# Reshaping a nanobody interface against barnase inhibitor

The target was a barnase inhibitor from Gammaproteobacteria. Its site comprised an acidic, alanine-rich helix running from Asp68 to Ala76, flanked by Trp62 and Glu78, and a second patch where the helix carrying Glu112 and Ala115 led into a loop of Leu116, Pro117 and Lys118.

Target sequence: MKHLGLDLRPGIVRLEDPLDADAVVERLAAAGFCAVRVDRAPVFDRETLMHALYQALQLPAWFGFNLDALADALAALEAINGRRWVLVFQDFTVLEDSDPELAETFCEIVDEACALPKAGLVAAVLLAGRT

Starting nanobody: EVKLVESGGGLVQPGGSLRLSCAASGSISSLYNVGWYRQTPGKQRDLVADIFRFGLIRYGDSVKGRFTISRDNTKNTVYLQMNSLKPEDTAVYYCYGIDSRGNEYWGQGTQVTVSS

Co-folded model of the target and the binder:
């Protein structure tokens, strides 16, 4: 897969450089991914995480807003026009600091979904923030 | 390791019903995804129905409303209830599963023939 200098492996990808999430989304789109920024508003707890994912992934109205529903939704996610999904977080440390158990569980869910043979989700890119 | 064994295929007339079973040798509740694909000669395997680990169910467009997938974890079995069968449902039906490590499992297939 081309990623224009990004080392995009399946699952959680942590980048240490202070990159701008919107710029990363544009580079991933140019490389053939369906890339979306999740944390346009701050993500710091279960409600804000679920709402952000619901909006970014355009999940259907029956989405249950819980971790089990999220695990199934990510596993069932399908490519759009042959473009597989990549999630981008500008600053995932906001969630890690406020709810570290939720952050860990989310990463596990992403890793498991990305490992599936017909996975529509490739990765979640966690940026170090701008500063 | 999981082995999947289908049963319940056969010959049925149009408008009839048939129930397929898929027995798993491992815990079926630990599979990420389990379900049914079908294949007609010269074509790709198409999704019929599957169920995800926490209960999300998908159906193929051509079977929605007529087929029902269910799972019985105590019997380690997945079922496909097929109602209002049509000649175009004639195919080999395969049980399919994926575990948490991404390994795929396929059954040997069972023939379903819808014909008068």
């Amino acid at each position: 897969m081309k990623h224009l200098g990004l080392d995009l492996r399946p699952g959680i990808v942590r980048l240490e450089d202070p990159l701008d999430a919107d710029a990363v989304v544009e580079r991933l789109a140019a490389a053939g991914f369906c890339a979306v920024r999740v944390d346009r508003a701050p993500v710091f707890d279960r409600e804000t995480l679920m709402h952000a994912l619901y909006q970014a992934l355009q999940l259907p109205a029956w989405f249950g807003f819980n971790l089990d529903a999220l695990a199934d939704a990510l596993a069932a996610l399908e490519a759009i026009n042959g473009r597989r999904w990549v999630l981008v977080f500008q600053d995932f440390t906001v969630l890690e600091d406020s709810d570290p158990e939720l952050a860990e569980t989310f990463c596990e869910i992403v890793d498991e979904a990305c490992a599936l043979p017909k996975a529509g989700l490739v990765a979640a890119v966690l940026l170090a923030g701008r500063t | 390791e999981v082995k999947l064994v289908e049963s319940g295929g056969g010959l049925v007339q149009p408008g009839g019903s048939l129930r397929l079973s898929c027995a798993a040798s491992g815990s079926i509740s630990s599979l990420y995804n389990v379900g049914w694909y079908r294949q007609t000669p010269g074509k790709q395997r198409d999704l019929v129905a599957d169920i995800f680990r926490f209960g999300l169910i998908r159906y193929g467009d051509s079977v929605k409303g007529r087929f029902t997938i269910s799972r019985d974890n105590t019997k380690n079995t997945v079922y496909l209830q097929m109602n209002s069968l049509k000649p175009e449902d004639t195919a080999v039906y395969y049980c399919y599963g994926i575990d948490s490590r991404g390994n795929e499992y396929w059954g040997q297939g069972t023939q379903v023939t819808v014909s008068s």

All structures and binding outcomes here were predicted by computer, and none was measured. Numbering runs sequentially along each chain and follows no antibody scheme. Every change was made in the nanobody, and each mutant was compared with its parent, the best design up to that point.

At the start, the nanobody's CDR2 loop lay against the first helix, with the backbone of residues 53 to 56 hydrogen-bonded to target Asp72. CDR1 reached between the patches, and CDR3 rested on target Pro117.

## Mutant 1: p.Leu56Val

Leu56 in CDR2, which packed against target Trp62 and Asp72, was shortened to valine. The modelled interface deteriorated, and leucine stayed. The mutant could not be placed reliably, so its contacts are unknown, but a shorter, beta-branched side chain may have failed to reach the tryptophan.

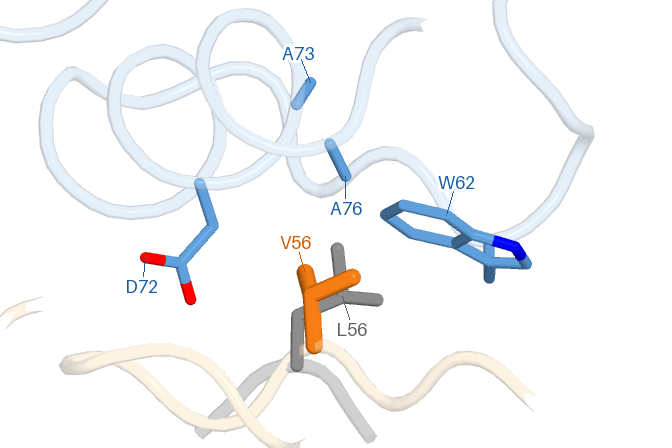
The p.Leu56Val change, with the old side chain in gray, the new one in orange and target Trp62, Asp72, Ala73 and Ala76 in blue. These views use one predicted model apiece and draw its polar contacts as dashes; a bond that most other predictions lack is treated as absent in the text.

## Mutant 2: p.Ile98Phe

Phenylalanine replaced Ile98, a CDR3 residue resting on target Pro117. The predicted effect was positive, and this mutant became the parent. Phe98 covered target Leu116 as well as Pro117, while nanobody Arg53 gained a salt bridge to target Glu112. The larger side chain probably buried more of the loop's nonpolar surface.

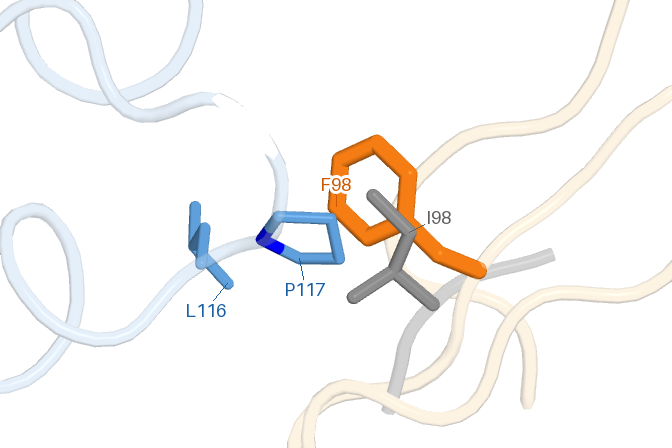
The p.Ile98Phe change beside target Leu116 and Pro117.

## Mutant 3: p.Phe54Gln and p.Ser100Lys

Phe54 in CDR2 lay across target Asp68, Ala71 and Asp72, while Ser100 in CDR3 grazed target Glu112. With glutamine and lysine in their places, the modelled interaction got much weaker.

Gln54 kept the backbone hydrogen bond to target Asp72 but lost target Ala71, and Lys100 only brushed target Leu116. The salt bridge from nanobody Arg53 also disappeared. Removing a flat ring from the helix was a plausible cause, though the changes were not separated.

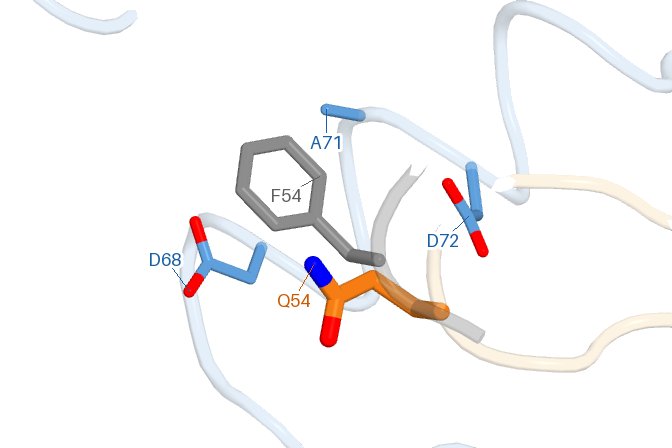
The p.Phe54Gln change against target Asp68, Ala71 and Asp72.

## Mutant 4: p.Arg58Lys and p.Ser100Asp

Arg58 in CDR2, salt-bridged to target Glu78 and hydrogen-bonded to the backbone of target Ala76, became lysine. Ser100, at the edge of target Glu112, became aspartate. The predicted effect was strongly negative.

Lys58 preserved both polar contacts, whereas Asp100 brought a negative charge close to target Glu112. Repulsion seems the likelier explanation, although a cost from losing arginine cannot be excluded.

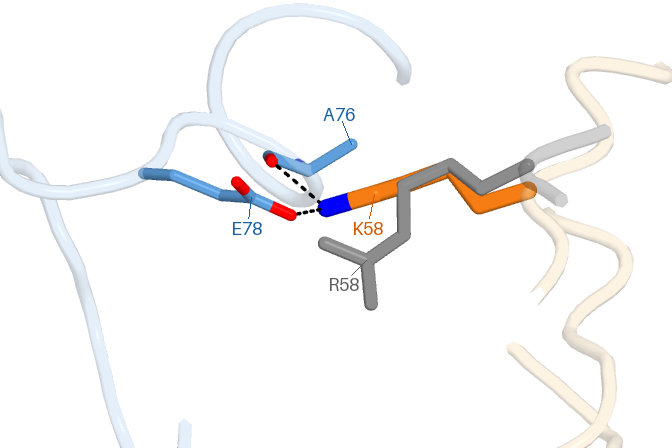
The p.Arg58Lys change near target Ala76 and Glu78.

## Mutant 5: p.Tyr32Ile and p.Phe54Leu

Two aromatic residues became aliphatic: Tyr32 in CDR1, which touched target Ala75, Glu112 and Leu116, and Phe54, which covered target Asp68, Ala71 and Asp72. The modelled interface deteriorated sharply, leaving no trustworthy arrangement to inspect. Losing the broad packing surface of either ring could have been responsible.

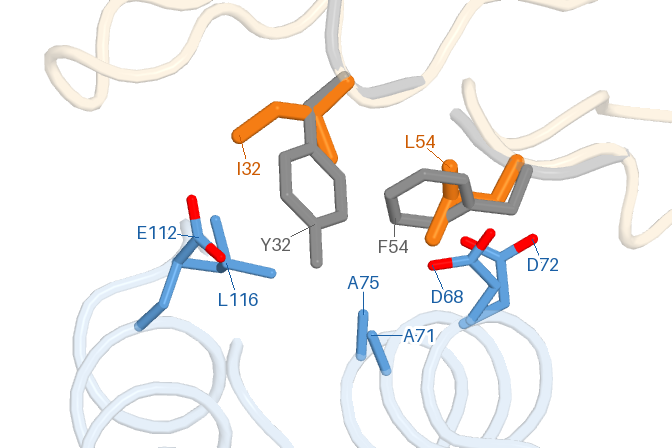
The p.Tyr32Ile and p.Phe54Leu changes overlaid on the parent's pose, with target Asp68, Ala71, Asp72, Ala75, Glu112 and Leu116.

## Mutant 6: p.Tyr32Met and p.Phe98Glu

Methionine replaced Tyr32, which lay against target Ala75, Glu112 and Leu116, and glutamate replaced Phe98 on target Leu116 and Pro117. The modelled interaction got much stronger, and both changes were carried forward in the new parent.

Met32 packed only on target Leu116. Glu98 retained the ring's packing partners and added a hydrogen bond to the backbone of target Lys118. Nanobody Tyr37 and Tyr96 now packed against that lysine, and Ser100 settled on target Glu112. Glutamate may have suited this loop by offering both a nonpolar stem and a polar tip, but the gain belonged to the pair.

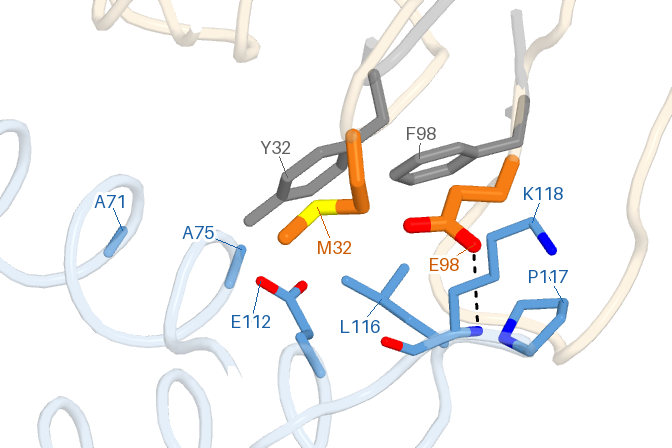
The p.Tyr32Met and p.Phe98Glu changes among target Ala75, Glu112, Leu116, Pro117 and Lys118.

## Mutant 7: p.Ser100Lys

Ser100, now packed against target Glu112, was changed to lysine alone. The predicted effect was neutral, and serine was retained. Lys100 formed a salt bridge with that glutamate, and nanobody Glu104 formed another with target Lys118. Surface ion pairs often barely repay the cost of shedding water, which may apply here. The result also pointed to p.Phe54Gln as the trouble in mutant 3, albeit in a different parent.

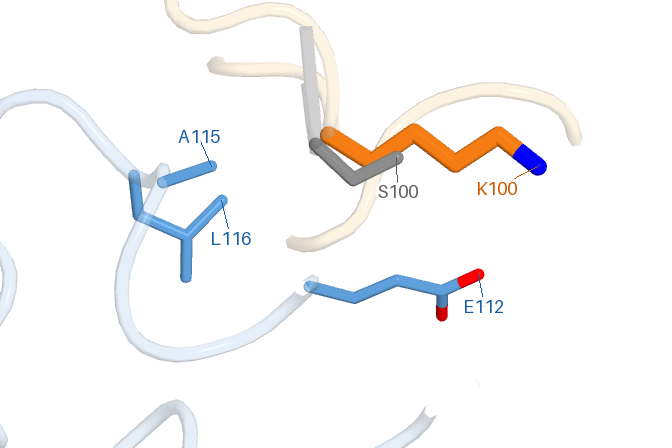
The p.Ser100Lys change beside target Glu112, Ala115 and Leu116.

## Mutant 8: p.Asp99Val

Asp99 in CDR3, which skimmed target Ala115, Leu116 and Pro117, became valine. The modelled interface was about as good as before, so the parent stood. Val99 remained peripheral, which probably explains the tolerance. New contacts elsewhere, including a backbone hydrogen bond between nanobody Arg101 and target Ala115, brought no net benefit.

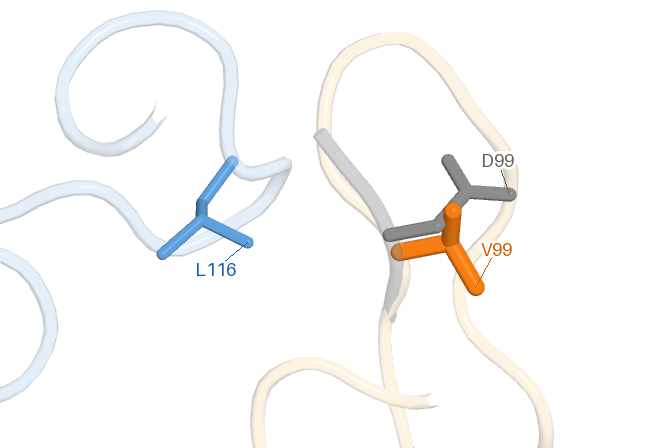
The p.Asp99Val change next to target Leu116.

## Mutant 9: p.Phe54Val and p.Tyr96Glu

Valine replaced Phe54 over target Asp68, Ala71 and Asp72, and glutamate replaced Tyr96, a CDR3 residue against target Lys118. The modelled interaction weakened greatly, and no dependable structure emerged. Both patches had lost an aromatic partner, so blame could not be assigned, though replacing Phe54 had again accompanied a large loss.

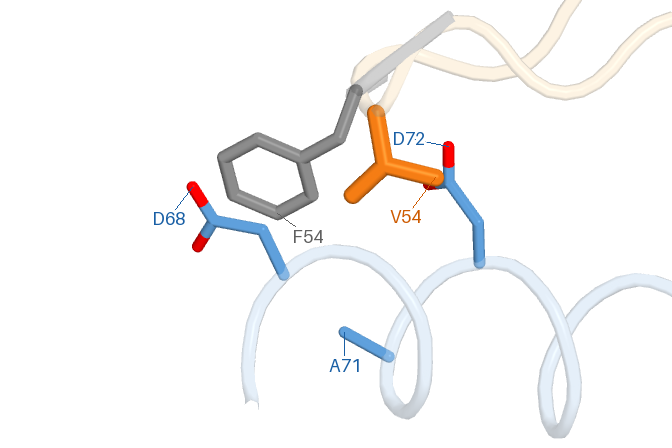
The p.Phe54Val change overlaid on the parent's pose, with target Asp68, Ala71 and Asp72.

## Mutant 10: p.Asp99Tyr and p.Glu104Trp

Two acidic CDR3 residues became aromatic: Asp99, at the fringe of target Ala115 to Pro117, and Glu104, which leaned on target Pro117. The predicted effect was heavily negative. Tyr99 stayed marginal and Trp104 still touched the proline, so the contacts did not explain the loss.

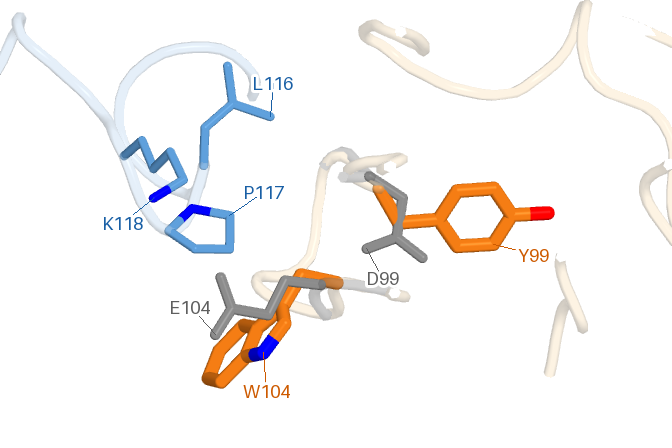
The p.Asp99Tyr and p.Glu104Trp changes around target Leu116, Pro117 and Lys118.

## Mutant 11: p.Gly102Tyr

Gly102 in CDR3, in glancing contact with target Ala115 and Pro117, became tyrosine. The strength of the modelled interaction hardly moved, and glycine was kept. Tyr102 packed on target Ala115 and made a backbone-to-backbone hydrogen bond with it. This edge apparently had room for a ring but little use for one.

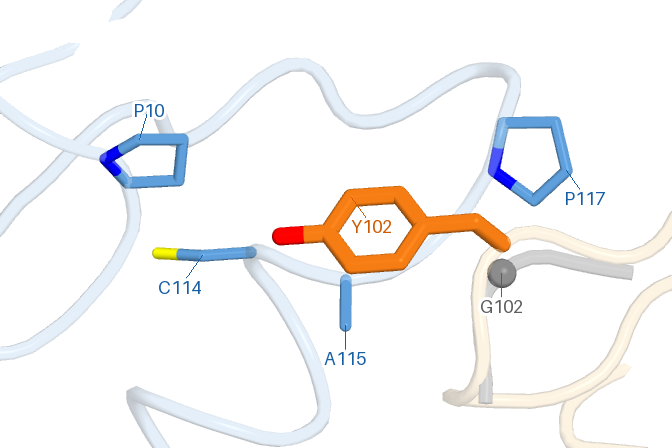
The p.Gly102Tyr change near target Pro10, Cys114, Ala115 and Pro117.

## Mutant 12: p.Phe52Asp

Phe52 in CDR2, seated on target Asp72, Ala75 and Ala76, became aspartate. The modelled interface deteriorated severely, and the nanobody's position was uncertain. The change presumably uncovered the two alanines while putting a carboxylate next to the target's own aspartate.

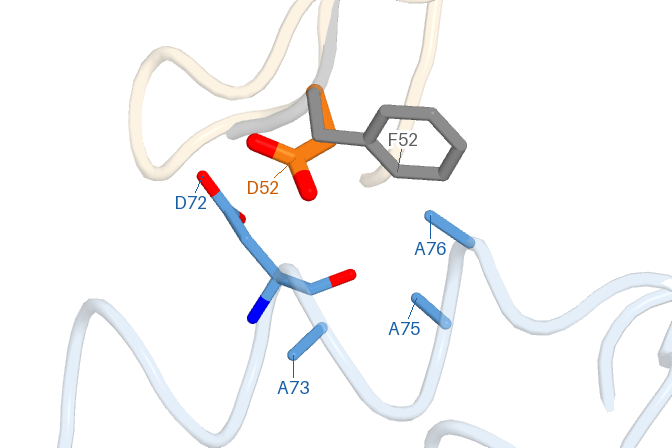
The p.Phe52Asp change overlaid on the parent's pose, with target Asp72, Ala73, Ala75 and Ala76.

## Mutant 13: p.Met32Leu and p.Leu56Lys

Leucine replaced Met32 on target Leu116, and lysine replaced Leu56 on target Trp62 and Asp72. The predicted effect was large and negative, with no reliable complex to examine. Together with mutant 1, this suggested that leucine's shape suited the space beside the tryptophan, although branching at nanobody position 32 may also have hurt.

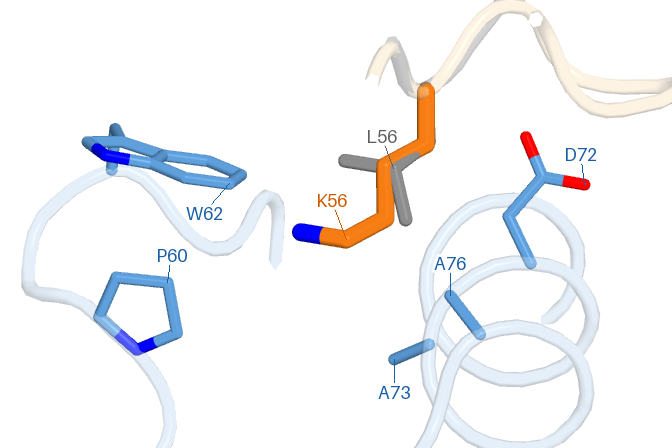
The p.Leu56Lys change overlaid on the parent's pose, with target Pro60, Trp62, Asp72, Ala73 and Ala76.

## Mutant 14: p.Arg53Lys

Arg53 in CDR2 bonded to target Asp72 through its backbone and to target Glu112 through its charged tip. Substituting lysine left the modelled interface essentially level, and arginine stayed. Lys53 kept the backbone bond but lost the salt bridge, implying that this ion pair contributed little.

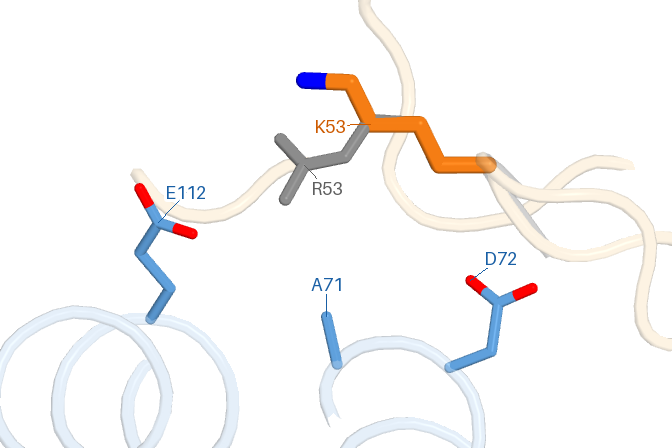
The p.Arg53Lys change with target Ala71, Asp72 and Glu112.

## Mutant 15: p.Ser100Tyr

Tyrosine took the place of Ser100 against target Glu112. The modelled interaction became far weaker.

Tyr100 packed on target Leu116 instead, and contacts shifted across the site. Nanobody Tyr37 came off target Lys118, nanobody Arg53 lost its salt bridge, and nanobody Arg58 lost its hydrogen bond to target Ala76. New salt bridges from nanobody Glu98 and Glu104 to target Lys118 did not compensate. Since flexible lysine had been tolerated, the rigid ring probably disturbed how the nanobody sat.

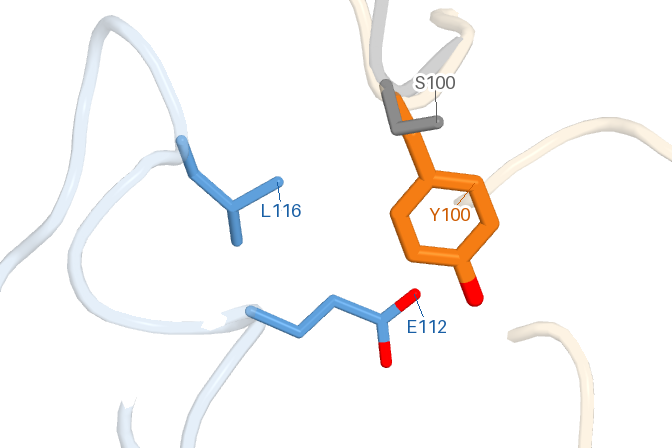
The p.Ser100Tyr change with the parent overlaid on the mutant's pose, beside target Glu112 and Leu116.

## Mutant 16: p.Glu98Tyr

Glu98, which lay on target Leu116 and Pro117 and hydrogen-bonded to the backbone of target Lys118, became tyrosine. The modelled interface deteriorated markedly.

Tyr98 kept the packing but lost the hydrogen bond, and nanobody Tyr37, Tyr96 and Trp106 all lost their packing on target Lys118. Glutamate therefore seemed to hold the lysine against these rings. An aromatic residue had improved on isoleucine here, but packing alone apparently could not match that polar anchor.

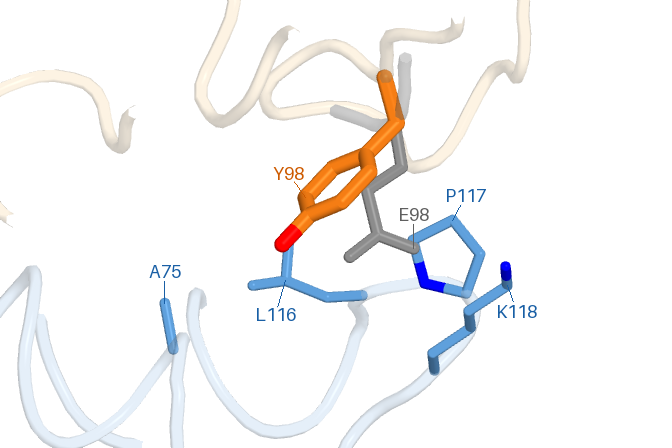
The p.Glu98Tyr change near target Ala75, Leu116, Pro117 and Lys118.

## Mutant 17: p.Phe52Arg

Arginine replaced Phe52 over target Asp72, Ala75 and Ala76. A strongly negative effect was predicted, and the mutant had no well-defined placement. With both charges having fared badly, the likely requirement was nonpolar cover for the alanines, despite the neighbouring acid.

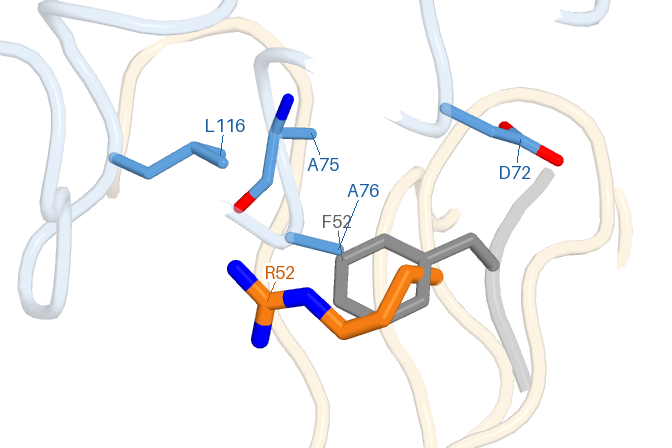
The p.Phe52Arg change overlaid on the parent's pose, with target Asp72, Ala75, Ala76 and Leu116.

## Mutant 18: p.Arg53Ile and p.Glu104Lys

Arg53, linked to target Asp72 and Glu112, became isoleucine, while Glu104, on target Pro117, became lysine. The modelled interaction got much weaker, and its geometry was unresolved. Beta-branching may have distorted the CDR2 turn, or the new lysine may have repelled target Lys118; the pair could not distinguish these.

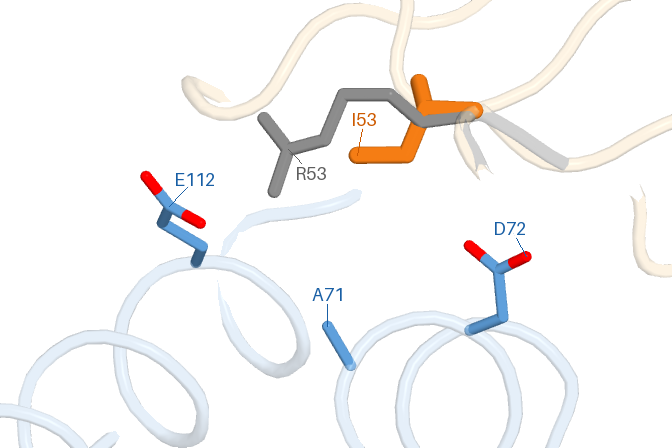
The p.Arg53Ile change overlaid on the parent's pose, with target Ala71, Asp72 and Glu112.

## The resulting design

Mutant 6 was the best overall, with a confidently modelled interface far better than the starting one. It differed from the original nanobody by p.Tyr32Met and p.Ile98Glu.

Final sequence: EVKLVESGGGLVQPGGSLRLSCAASGSISSLMNVGWYRQTPGKQRDLVADIFRFGLIRYGDSVKGRFTISRDNTKNTVYLQMNSLKPEDTAVYYCYGEDSRGNEYWGQGTQVTVSS

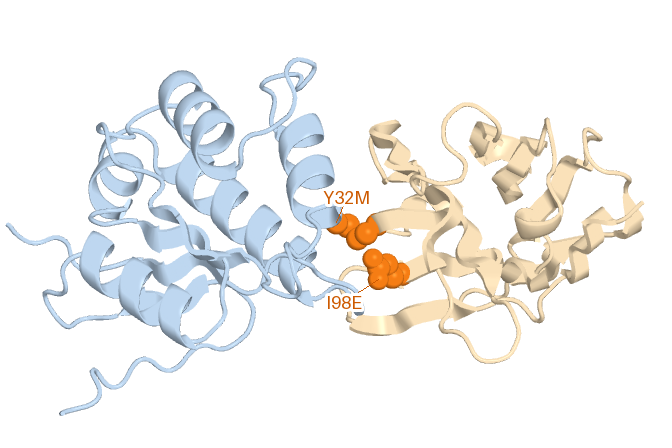
The final complex, with the target in pale blue, the nanobody in pale orange and its altered side chains, Met32 and Glu98, as orange spheres.

## What this target wants from a binder

On the acidic helix, the predictions favored an intact CDR2 turn, with the backbone of nanobody residues 53 to 56 gripping target Asp72. Around it they favored nonpolar side chains: Phe52 over the target's alanines, Leu56 against target Trp62 and probably Phe54, which was only changed in pairs. Nanobody Arg58 supplied a countercharge to target Glu78, and either arginine or lysine served at position 53.

At the second patch, they favored glutamate at nanobody position 98, bonded to the backbone of target Lys118, with nanobody Tyr37, Tyr96 and Trp106 packed around that lysine. Nanobody Met32 covered target Leu116, although its own contribution was never isolated.

The predictions argued against charge at nanobody position 52, shortening Leu56 to valine, and tyrosine at 98 or 100. Less directly, they warned against an acid at 100 and against tryptophan or lysine in place of Glu104. Extra salt bridges and hydrogen bonds at the rim gave no predicted gain, so preserving the fit on both patches appeared to matter more than adding contacts.